The target was carbon monoxide dehydrogenase subunit G from Bacillales.

Target sequence: MATGTHIVEVPVEIENVWDFVSDMEKWAKLVPGYSAHTMIDDKNSTWTFKGNVGVLKKTVEVEITILEWAAPSKVTFELKGISDNFTGNGYFLAESIDAQNTRMTGFLEVTAGGLAGPVLNPIFKPIVPKATQMLTDRVANKIKMVNV

Starting minibinder sequence: DNLKEADRQLAVAKEVIDENPDSDDTIMGAIRMLYEALKENRGTATSEMLSFAFIAIIAAINLFRMSNQ

Predicted complex (target, then binder):
């Protein structure tokens, strides 16, 4: 099991932060490795990630289930690998600091399953926090840019 | 086959490790751990193990490069 939590404060009102976060189409491309996604409904989607390094190319398919869109502050979700045996969960949380400033928290937890899990989970421990930080920072930066 | 795939992954990881011999970055630590785990399991690696190792190596290398540019 690997977890990451990252906190960023933005000089943007919570309602505008939520307007951005609640529209998946605005931030989907910011997810590291993003290639495509398909909405099944407002809570269920399938996502495709592609990565390459040198001669290595990998496609990863993931099912995302939104557990709750709790406006204006929290979305909770689960993830499950389609092509590979991993599971996870996460949330985004917005909290008003004051009328013009919001604290954004991103959280992600991922577990590699199956017989290889005990070997691979320790390796994911530094990866997940970095991916969480990168995504949360990218979203925060984009929110700041579109709300200047 | 599995052995050829393991060797491709080992070669990619080793190139990045050799390019960054003194890095104390935690992602670089993960790349070294993956390299050693894959090397130790090279002869018995299953398709499942190699698929996950592939995700880990691509994610780690890309995250390392993004954070050091």
């Amino acid at each position: 099991m690997a977890t990451g939590t990252h906190i960023v404060e933005v000089p943007v009102e919570i309602e505008n932060v939520w307007d951005f976060v609640s529209d998946m189409e605005k931030w989907a491309k910011l997810v590291p490795g993003y290639s495509a996604h398909t909405m099944i409904d407002d809570k269920n989607s399938t996502w495709t990630f592609k990565g390459n390094v040198g001669v290595l190319k990998k496609t990863v398919e993931v099912e995302i289930t939104i557990l709750e869109w709790a406006a204006p502050s929290k979305v909770t979700f689960e993830l499950k690998g389609i092509s590979d045996n991993f599971t996870g969960n996460g949330y985004f949380l917005a909290e008003s600091i004051d009328a013009q400033n919001t604290r954004m928290t991103g959280f992600l937890e991922v577990t590699a399953g199956g017989l290889a899990g005990p070997v691979l989970n320790p390796i994911f421990k530094p990866i997940v926090p970095k991916a969480t930080q990168m995504l949360t920072d990218r979203v925060a930066n984009k929110i700041k840019m579109v709300n200047v | 086959d599995n052995l050829k795939e393991a060797d491709r992954q080992l070669a990619v990881a080793k190139e990045v490790i050799d390019e960054n011999p003194d890095s104390d970055d935690t992602i670089m630590g993960a790349i070294r751990m993956l390299y050693e785990a894959l090397k130790e399991n090279r002869g018995t690696a299953t398709s499942e193990m190699l698929s996950f190792a592939f995700i880990a190596i691509i994610a780690a290398i890309n995250l390392f490069r993004m954070s050091n540019q």

The structures and binding outcomes described here were all computed, and no affinity measurement supports them.

## Round 1: T26F

The substitution T26F gave a much poorer predicted binder than the starting design. Thr26, in the binder's second helix, had only grazed target Pro126, and with phenylalanine there the complex could not be modelled reliably. A large aromatic ring may have been hard to accommodate at this edge of the interface. The starting sequence remained the working design.

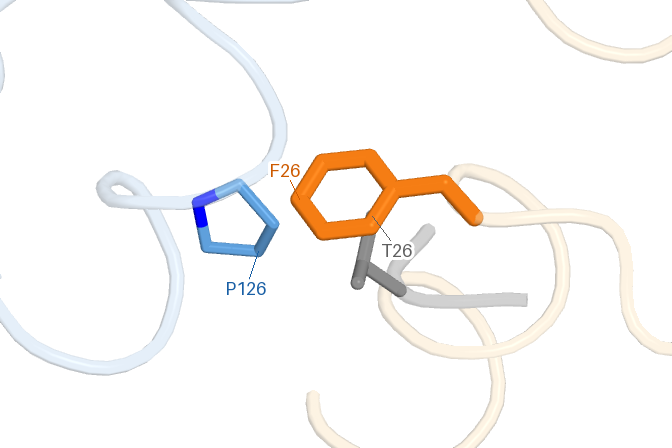
T26F beside target Pro126, with the old side chain in gray, the new one in orange and the target in blue. Throughout, dashed lines are the polar contacts of just the one model drawn; the text follows the consensus of the predictions, so the two can differ.

## Round 2: E48T

With E48T, predicted affinity was far lower. Binder Glu48, in helix 3, had made light contact with target Asn85 and the loop from Gly113 to Leu115, and the variant had no dependable placement. Such slight contacts did not explain the loss, although threonine is shorter, uncharged and less favorable in a helix. Glutamate was kept.

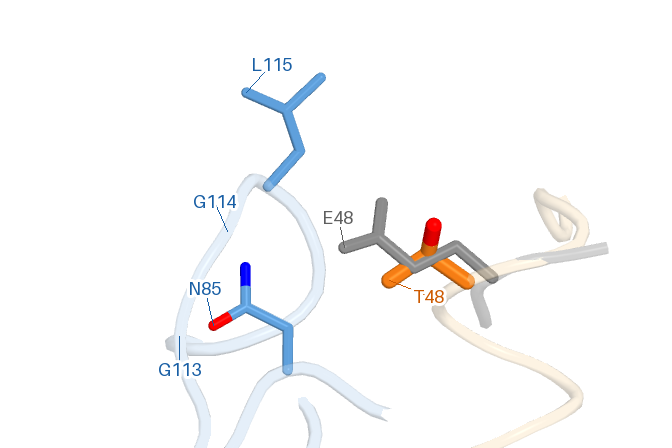
E48T with target Asn85, Gly113, Gly114 and Leu115.

## Round 3: E5S+L63E

The modelled interface deteriorated sharply with E5S+L63E, and the pair was dropped. Glu5 in binder helix 1 had merely brushed target Leu56, whereas Leu63 in helix 3 had rested on Lys130, Ala131 and Met134 of a target helix. No convincing complex emerged. A carboxylate against that largely nonpolar patch was a plausible cause, but the two substitutions were not tested separately.

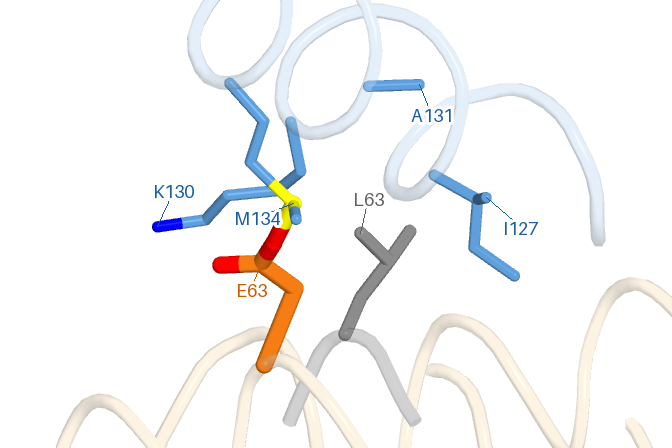
L63E with target Ile127, Lys130, Ala131 and Met134.

## Round 4: I27F+M33K

I27F+M33K was predicted to impair binding. Both positions lay in binder helix 2, where Ile27 had met target Pro126, Ile127 and Lys130, and Met33 had covered target Pro122 and Ile123. The variant's position on the target was uncertain. Either the wider ring or the new charge could have disturbed this hydrophobic packing, and neither was carried forward.

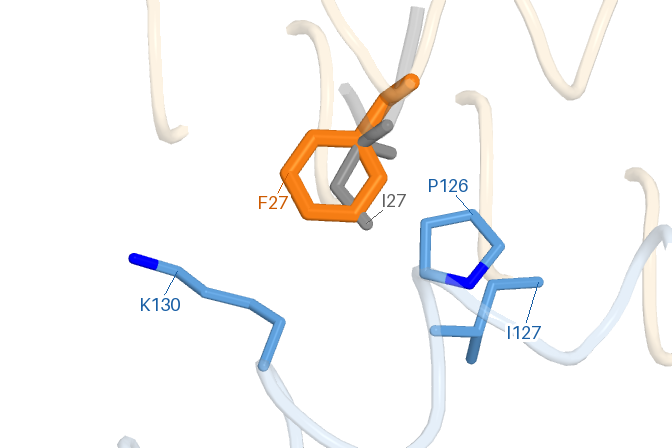
I27F near target Pro126, Ile127 and Lys130.

## Round 5: A53V+N62K

The A53V+N62K variant was a poorer predicted binder than the working design and was set aside. In binder helix 3, Ala53 had lightly touched target Leu120, and Asn62 had just reached target Asn52 and Val53. The new contacts could not be assigned reliably. Valine's branching or lysine's charge might have been responsible, but the sparse original contacts did not settle the matter.

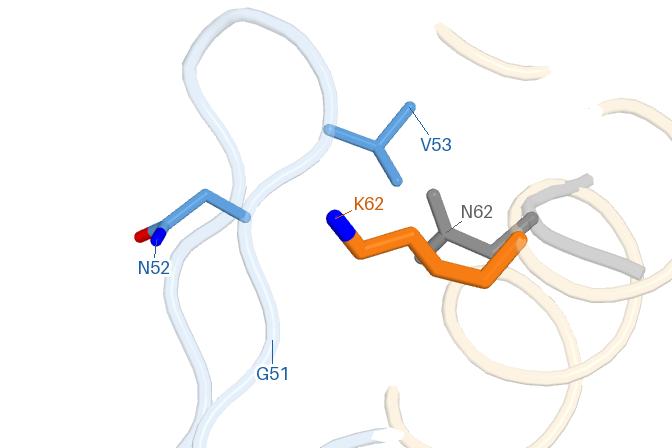
N62K alongside target Gly51, Asn52 and Val53.

## Round 6: F52A

Predicted affinity was lower with F52A. From binder helix 3, the ring of Phe52 had engaged target Asp84, Asn85, Phe86, Ala112 and Leu120, bridging separate stretches of the chain. The alanine variant yielded no trustworthy bound structure, probably because a methyl group could not fill the space among those residues. Phenylalanine stayed.

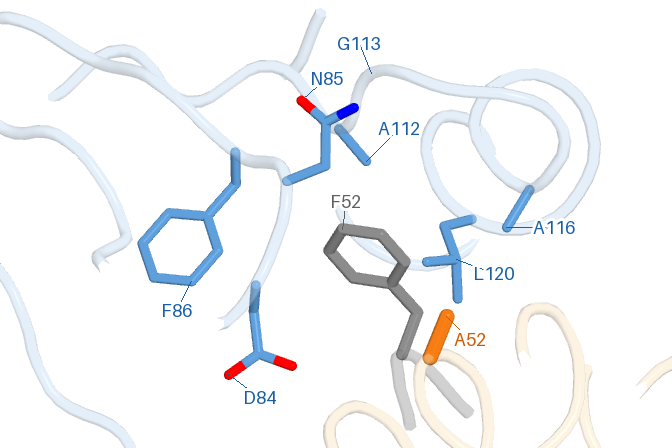
F52A among target residues including Asp84, Asn85, Phe86, Ala112 and Leu120.

## Round 7: A53Y+I58E

A53Y+I58E was predicted to impair binding severely. Binder Ile58 had lain across the target's strand residues Gly51, Val53, Leu56 and Lys58, while binder Ala53 had scarcely met target Leu120. The variant lacked a well-defined binding mode. Burying glutamate would be costly even near a lysine, and tyrosine may have been too large for position 53, so either could have contributed. Both were discarded.

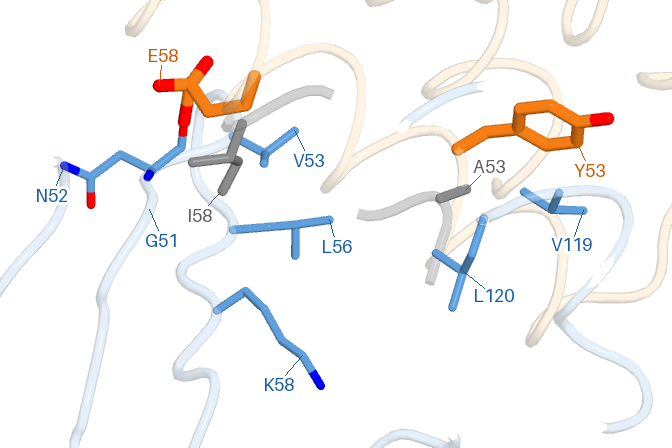
A53Y+I58E with target residues including Val53, Leu56, Lys58, Val119 and Leu120.

## Round 8: I55L+A56T

The modelled interface improved with I55L+A56T, both in binder helix 3. Leu55 kept isoleucine's contacts with target Lys58, Val60 and Asp84, but reached Phe86 in place of Phe124. Binder Thr56 preserved alanine's contact with target Phe124 and added Leu120.

Elsewhere, binder Met49, Phe52 and Ile58 gained packing against target Leu115, Phe124 and Asn52, respectively. Binder Ser51 lost its hydrogen bond to target Asp84, and binder Leu63 its packing against target Lys130. Moving one side-chain branch and modestly enlarging its neighbor apparently suited this hydrophobic surface, though the credit belonged to the pair. This variant became the working design.

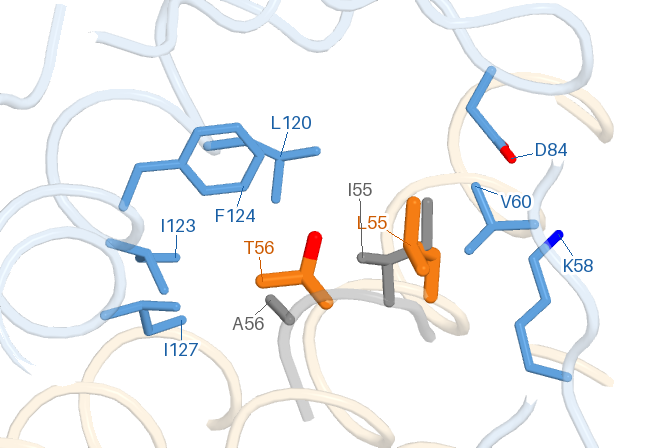
I55L+A56T with target residues including Lys58, Val60, Asp84, Leu120 and Phe124.

## Round 9: A60L+R65L

Adding A60L+R65L to the new working design produced a far poorer predicted binder. In binder helix 3, Ala60 had sat against target Ile127, and Arg65 had made only glancing contact with target Val53. No reliable complex was obtained. Leucine may have crowded a spot where a methyl group already reached the target, although removing the arginine's charge could also have mattered. Neither substitution was retained.

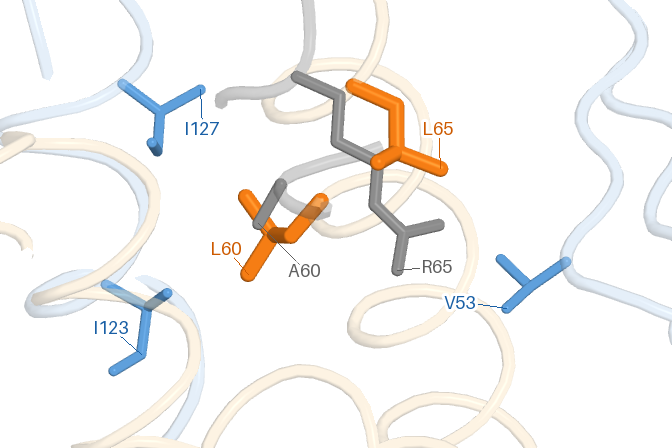
A60L+R65L with target Val53, Ile123 and Ile127.

## Round 10: F54Y+R65S

For F54Y+R65S, predicted affinity was much lower, and the working design stood. Binder Phe54 had leaned on target Leu56 and Lys58, with binder Arg65 at the fringe near target Val53. The variant could not be placed with certainty, and the old contacts offered no clear explanation. This round and the preceding one both removed Arg65, but neither isolated its role.

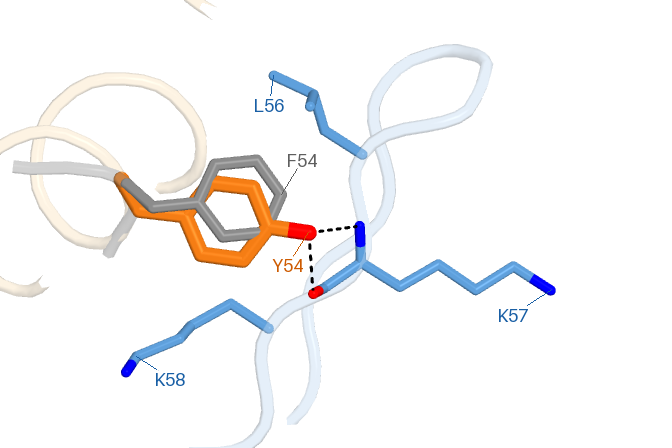
F54Y beside target Leu56, Lys57 and Lys58.

## Round 11: A53G

A53G made the modelled interface deteriorate. Glycine, like alanine, had only marginal contact with target Leu120, but binder Ile58 lost its packing against target Asn52. Because glycine increases backbone flexibility, a less stable helix 3 was a reasonable interpretation. Alanine was retained.

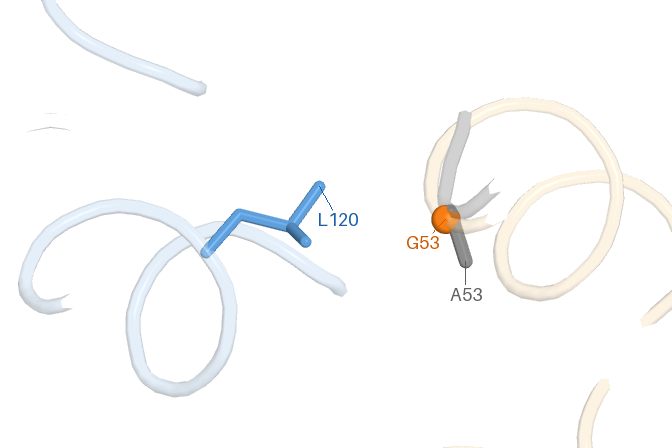
A53G opposite target Leu120.

## Round 12: A30M

The A30M variant was a much poorer predicted binder and went no further. Ala30 in binder helix 2 had fitted against target Pro126 and Ile127, and methionine left the bound arrangement unresolved. Where two helices approach closely enough for alanine to pack, a long side chain can force them apart, which may have happened here.

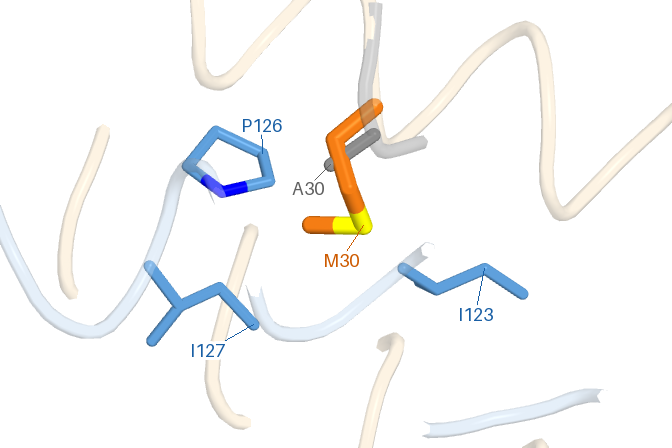
A30M with target Ile123, Pro126 and Ile127.

## Round 13: V12K+L63V

V12K+L63V was predicted to impair binding greatly. Val12 in binder helix 1 had contacted target Val53 and Leu56, and binder Leu63 had contacted target Ala131 and Met134. No credible placement was found for the variant. Lysine brought charge to a hydrophobic contact, while valine offered less reach and lower helix propensity than leucine. Either might have caused the loss, and both were rejected.

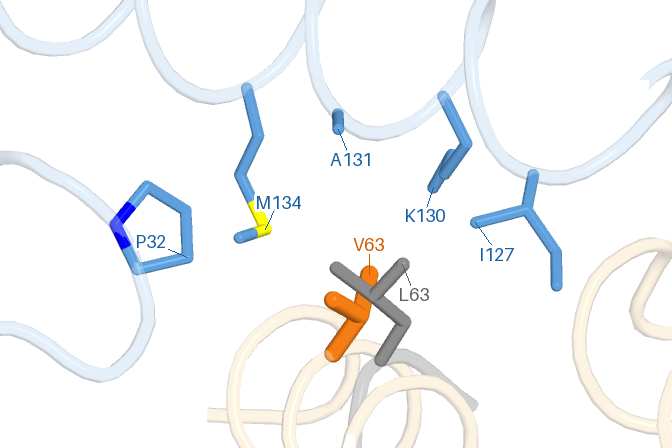
L63V with target Pro32, Ile127, Lys130, Ala131 and Met134.

## Round 14: I61M+S67T

With I61M+S67T, the modelled interface deteriorated markedly. Toward the end of binder helix 3, Ile61 had packed against target Val53, and Ser67 had skimmed target Lys130 and Met134. The variant's geometry was too uncertain to interpret. Flexible methionine may have replaced compact isoleucine poorly, or threonine may have disturbed the helix end. The working design was unchanged.

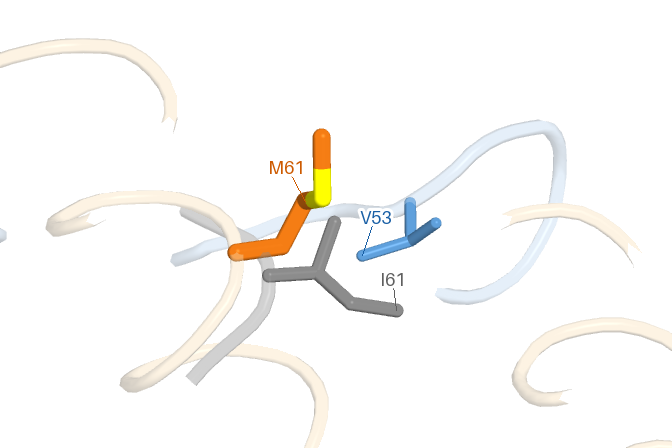
I61M next to target Val53.

## Round 15: S51W

S51W gave lower predicted affinity. The hydroxyl of binder Ser51, in helix 3, had formed a hydrogen bond with target Lys58, whereas tryptophan only brushed target Lys58 and Asp84. The large ring thus appeared to sacrifice a polar interaction without supplying useful packing between these charged residues. Serine was kept.

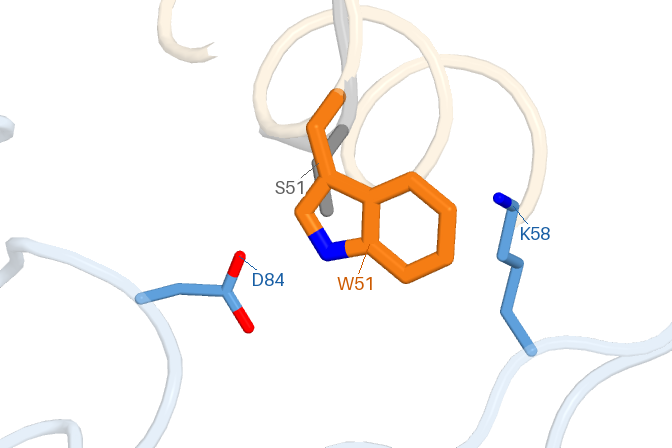
S51W with target Lys58 and Asp84.

## Round 16: M49F+T56F

M49F+T56F left predicted affinity about the same. In binder helix 3, Phe49 kept methionine's contact with target Ala116 and exchanged Leu115 for Val119 and Leu120. Binder Phe56 added target Ile123 to threonine's partners, Leu120 and Phe124, and binder Ser51 regained its hydrogen bond to target Asp84.

However, binder Ala30, Phe52 and Leu55 lost packing against target Ile127, Phe124 and Val60, respectively. The two rings seemed to redistribute contact with no net benefit, and they were not adopted.

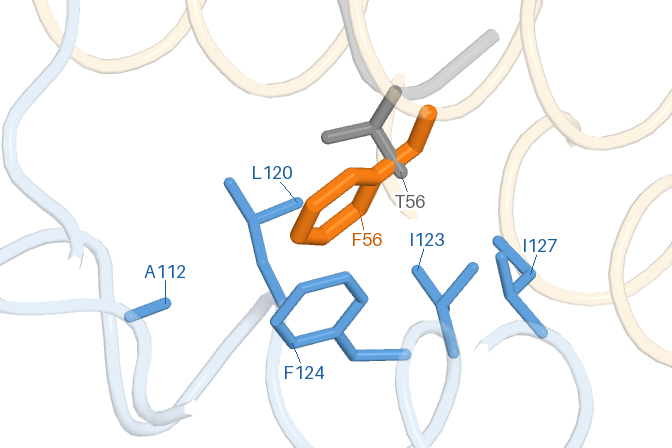
T56F among target Ala112, Leu120, Ile123, Phe124 and Ile127.

## Round 17: T26P+N41H

T26P+N41H yielded a far better predicted binder. In binder helix 2, Pro26 only grazed target Pro126 and His41 only grazed target Val119, just as their predecessors had. In this model, binder Met49 and Ile58 lost packing against target Leu115 and Lys58, respectively, so the contacts did not account for the gain.

Proline restricts the backbone and can suit the first turn of a helix, so it may have steadied helix 2 in a way that phenylalanine at this position could not. A contribution from histidine was also possible. Both substitutions entered the working design.

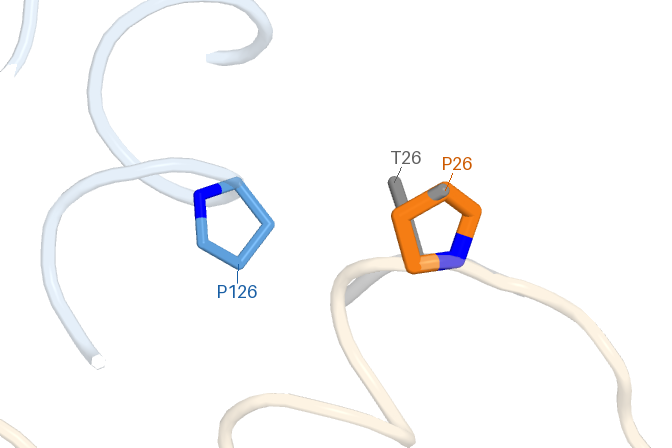
T26P beside target Pro126.

## Round 18: F54K

F54K was predicted to improve binding and was carried forward. Like the phenylalanine, binder Lys54 lay along target Leu56, Lys57 and Lys58, but it also donated a hydrogen bond to the backbone of Lys57. Its methylene chain probably stood in for the ring while its amino group engaged the strand, despite the target's nearby positive charges.

In binder helix 1, Arg8 shifted from target Leu56 to Val55, and Gln9 took up contact with target Leu56. Binder Ile58 also gained packing there, while binder Asn62 lost a hydrogen bond to the backbone of target Asn52.

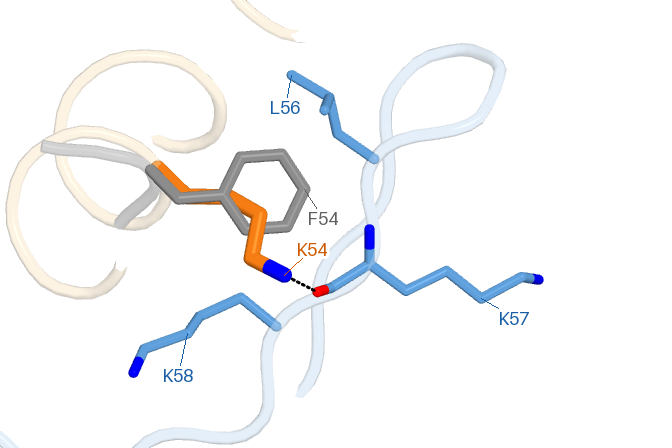
F54K alongside target Leu56, Lys57 and Lys58.

## Round 19: M49L+N62Q

Predicted binding was essentially unchanged by M49L+N62Q. Binder Leu49 held on to target Ala116 and traded Leu115 for Val119. Binder Gln62 formed a hydrogen bond to the backbone of target Asn52, which the shorter asparagine had touched only lightly. Binder Ser51 bonded to target Asp84 again, but binder Thr56 lost its packing against target Leu120. These changes apparently balanced, and the working design was kept.

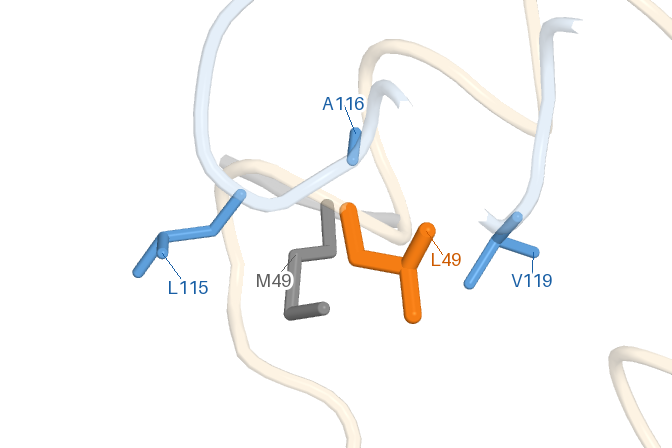
M49L with target Leu115, Ala116 and Val119.

## The resulting design and the target's preferences

The best design of the series was that of round 18. It carried T26P+N41H+F54K+I55L+A56T, had a confidently modelled interface and was a far better predicted binder than the start.

Final sequence: DNLKEADRQLAVAKEVIDENPDSDDPIMGAIRMLYEALKEHRGTATSEMLSFAKLTIIAAINLFRMSNQ

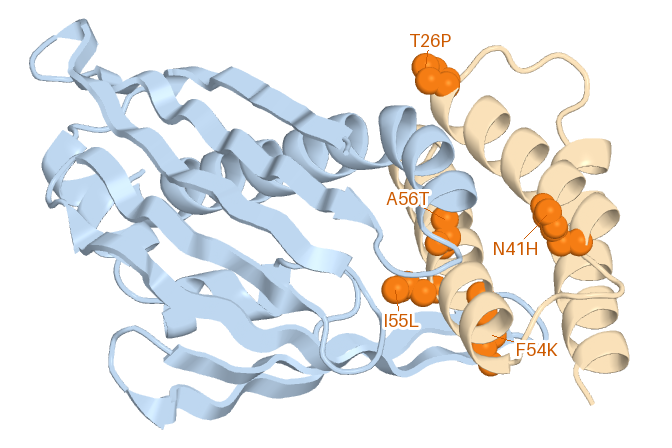
The final complex, with the target in pale blue, the binder in pale orange and the side chains that differ from the start as orange spheres.

The predictions favored a mainly hydrophobic interface carried by binder helix 3. At its center, aromatic Phe52 and the Leu55 and Thr56 pair covered the patch around target Phe86, Leu120 and Phe124. The binder's aliphatic Ile58 and Ile61, helped by Val12, covered the target's Val53 and Leu56 region, while binder Leu63 and Met66 met target Met134. From helix 2, nonpolar Ile27, Met33 and Leu34 lined the target's helical stretch from Pro122 to Lys130.

Polar groups were favored where they had a partner: binder Ser51 with target Lys58, and binder Lys54 with the backbone of target Lys57. The models also preferred alanine at binder positions 30, 53 and 60, glutamate at 48, and Pro26 together with His41, although several of these hardly touched the target. Positions 49 and 56 accepted other hydrophobic side chains in paired substitutions, without predicted gain.

On the binder, the predictions argued most directly against phenylalanine at 26, methionine at 30, threonine at 48, tryptophan at 51, glycine at 53 and loss of the ring at 52. Less certainly, because the evidence came from pairs, they disfavored charge at the hydrophobic positions 12, 33, 58 and 63, extra bulk at 27, 53 and 60, and removal of Arg65.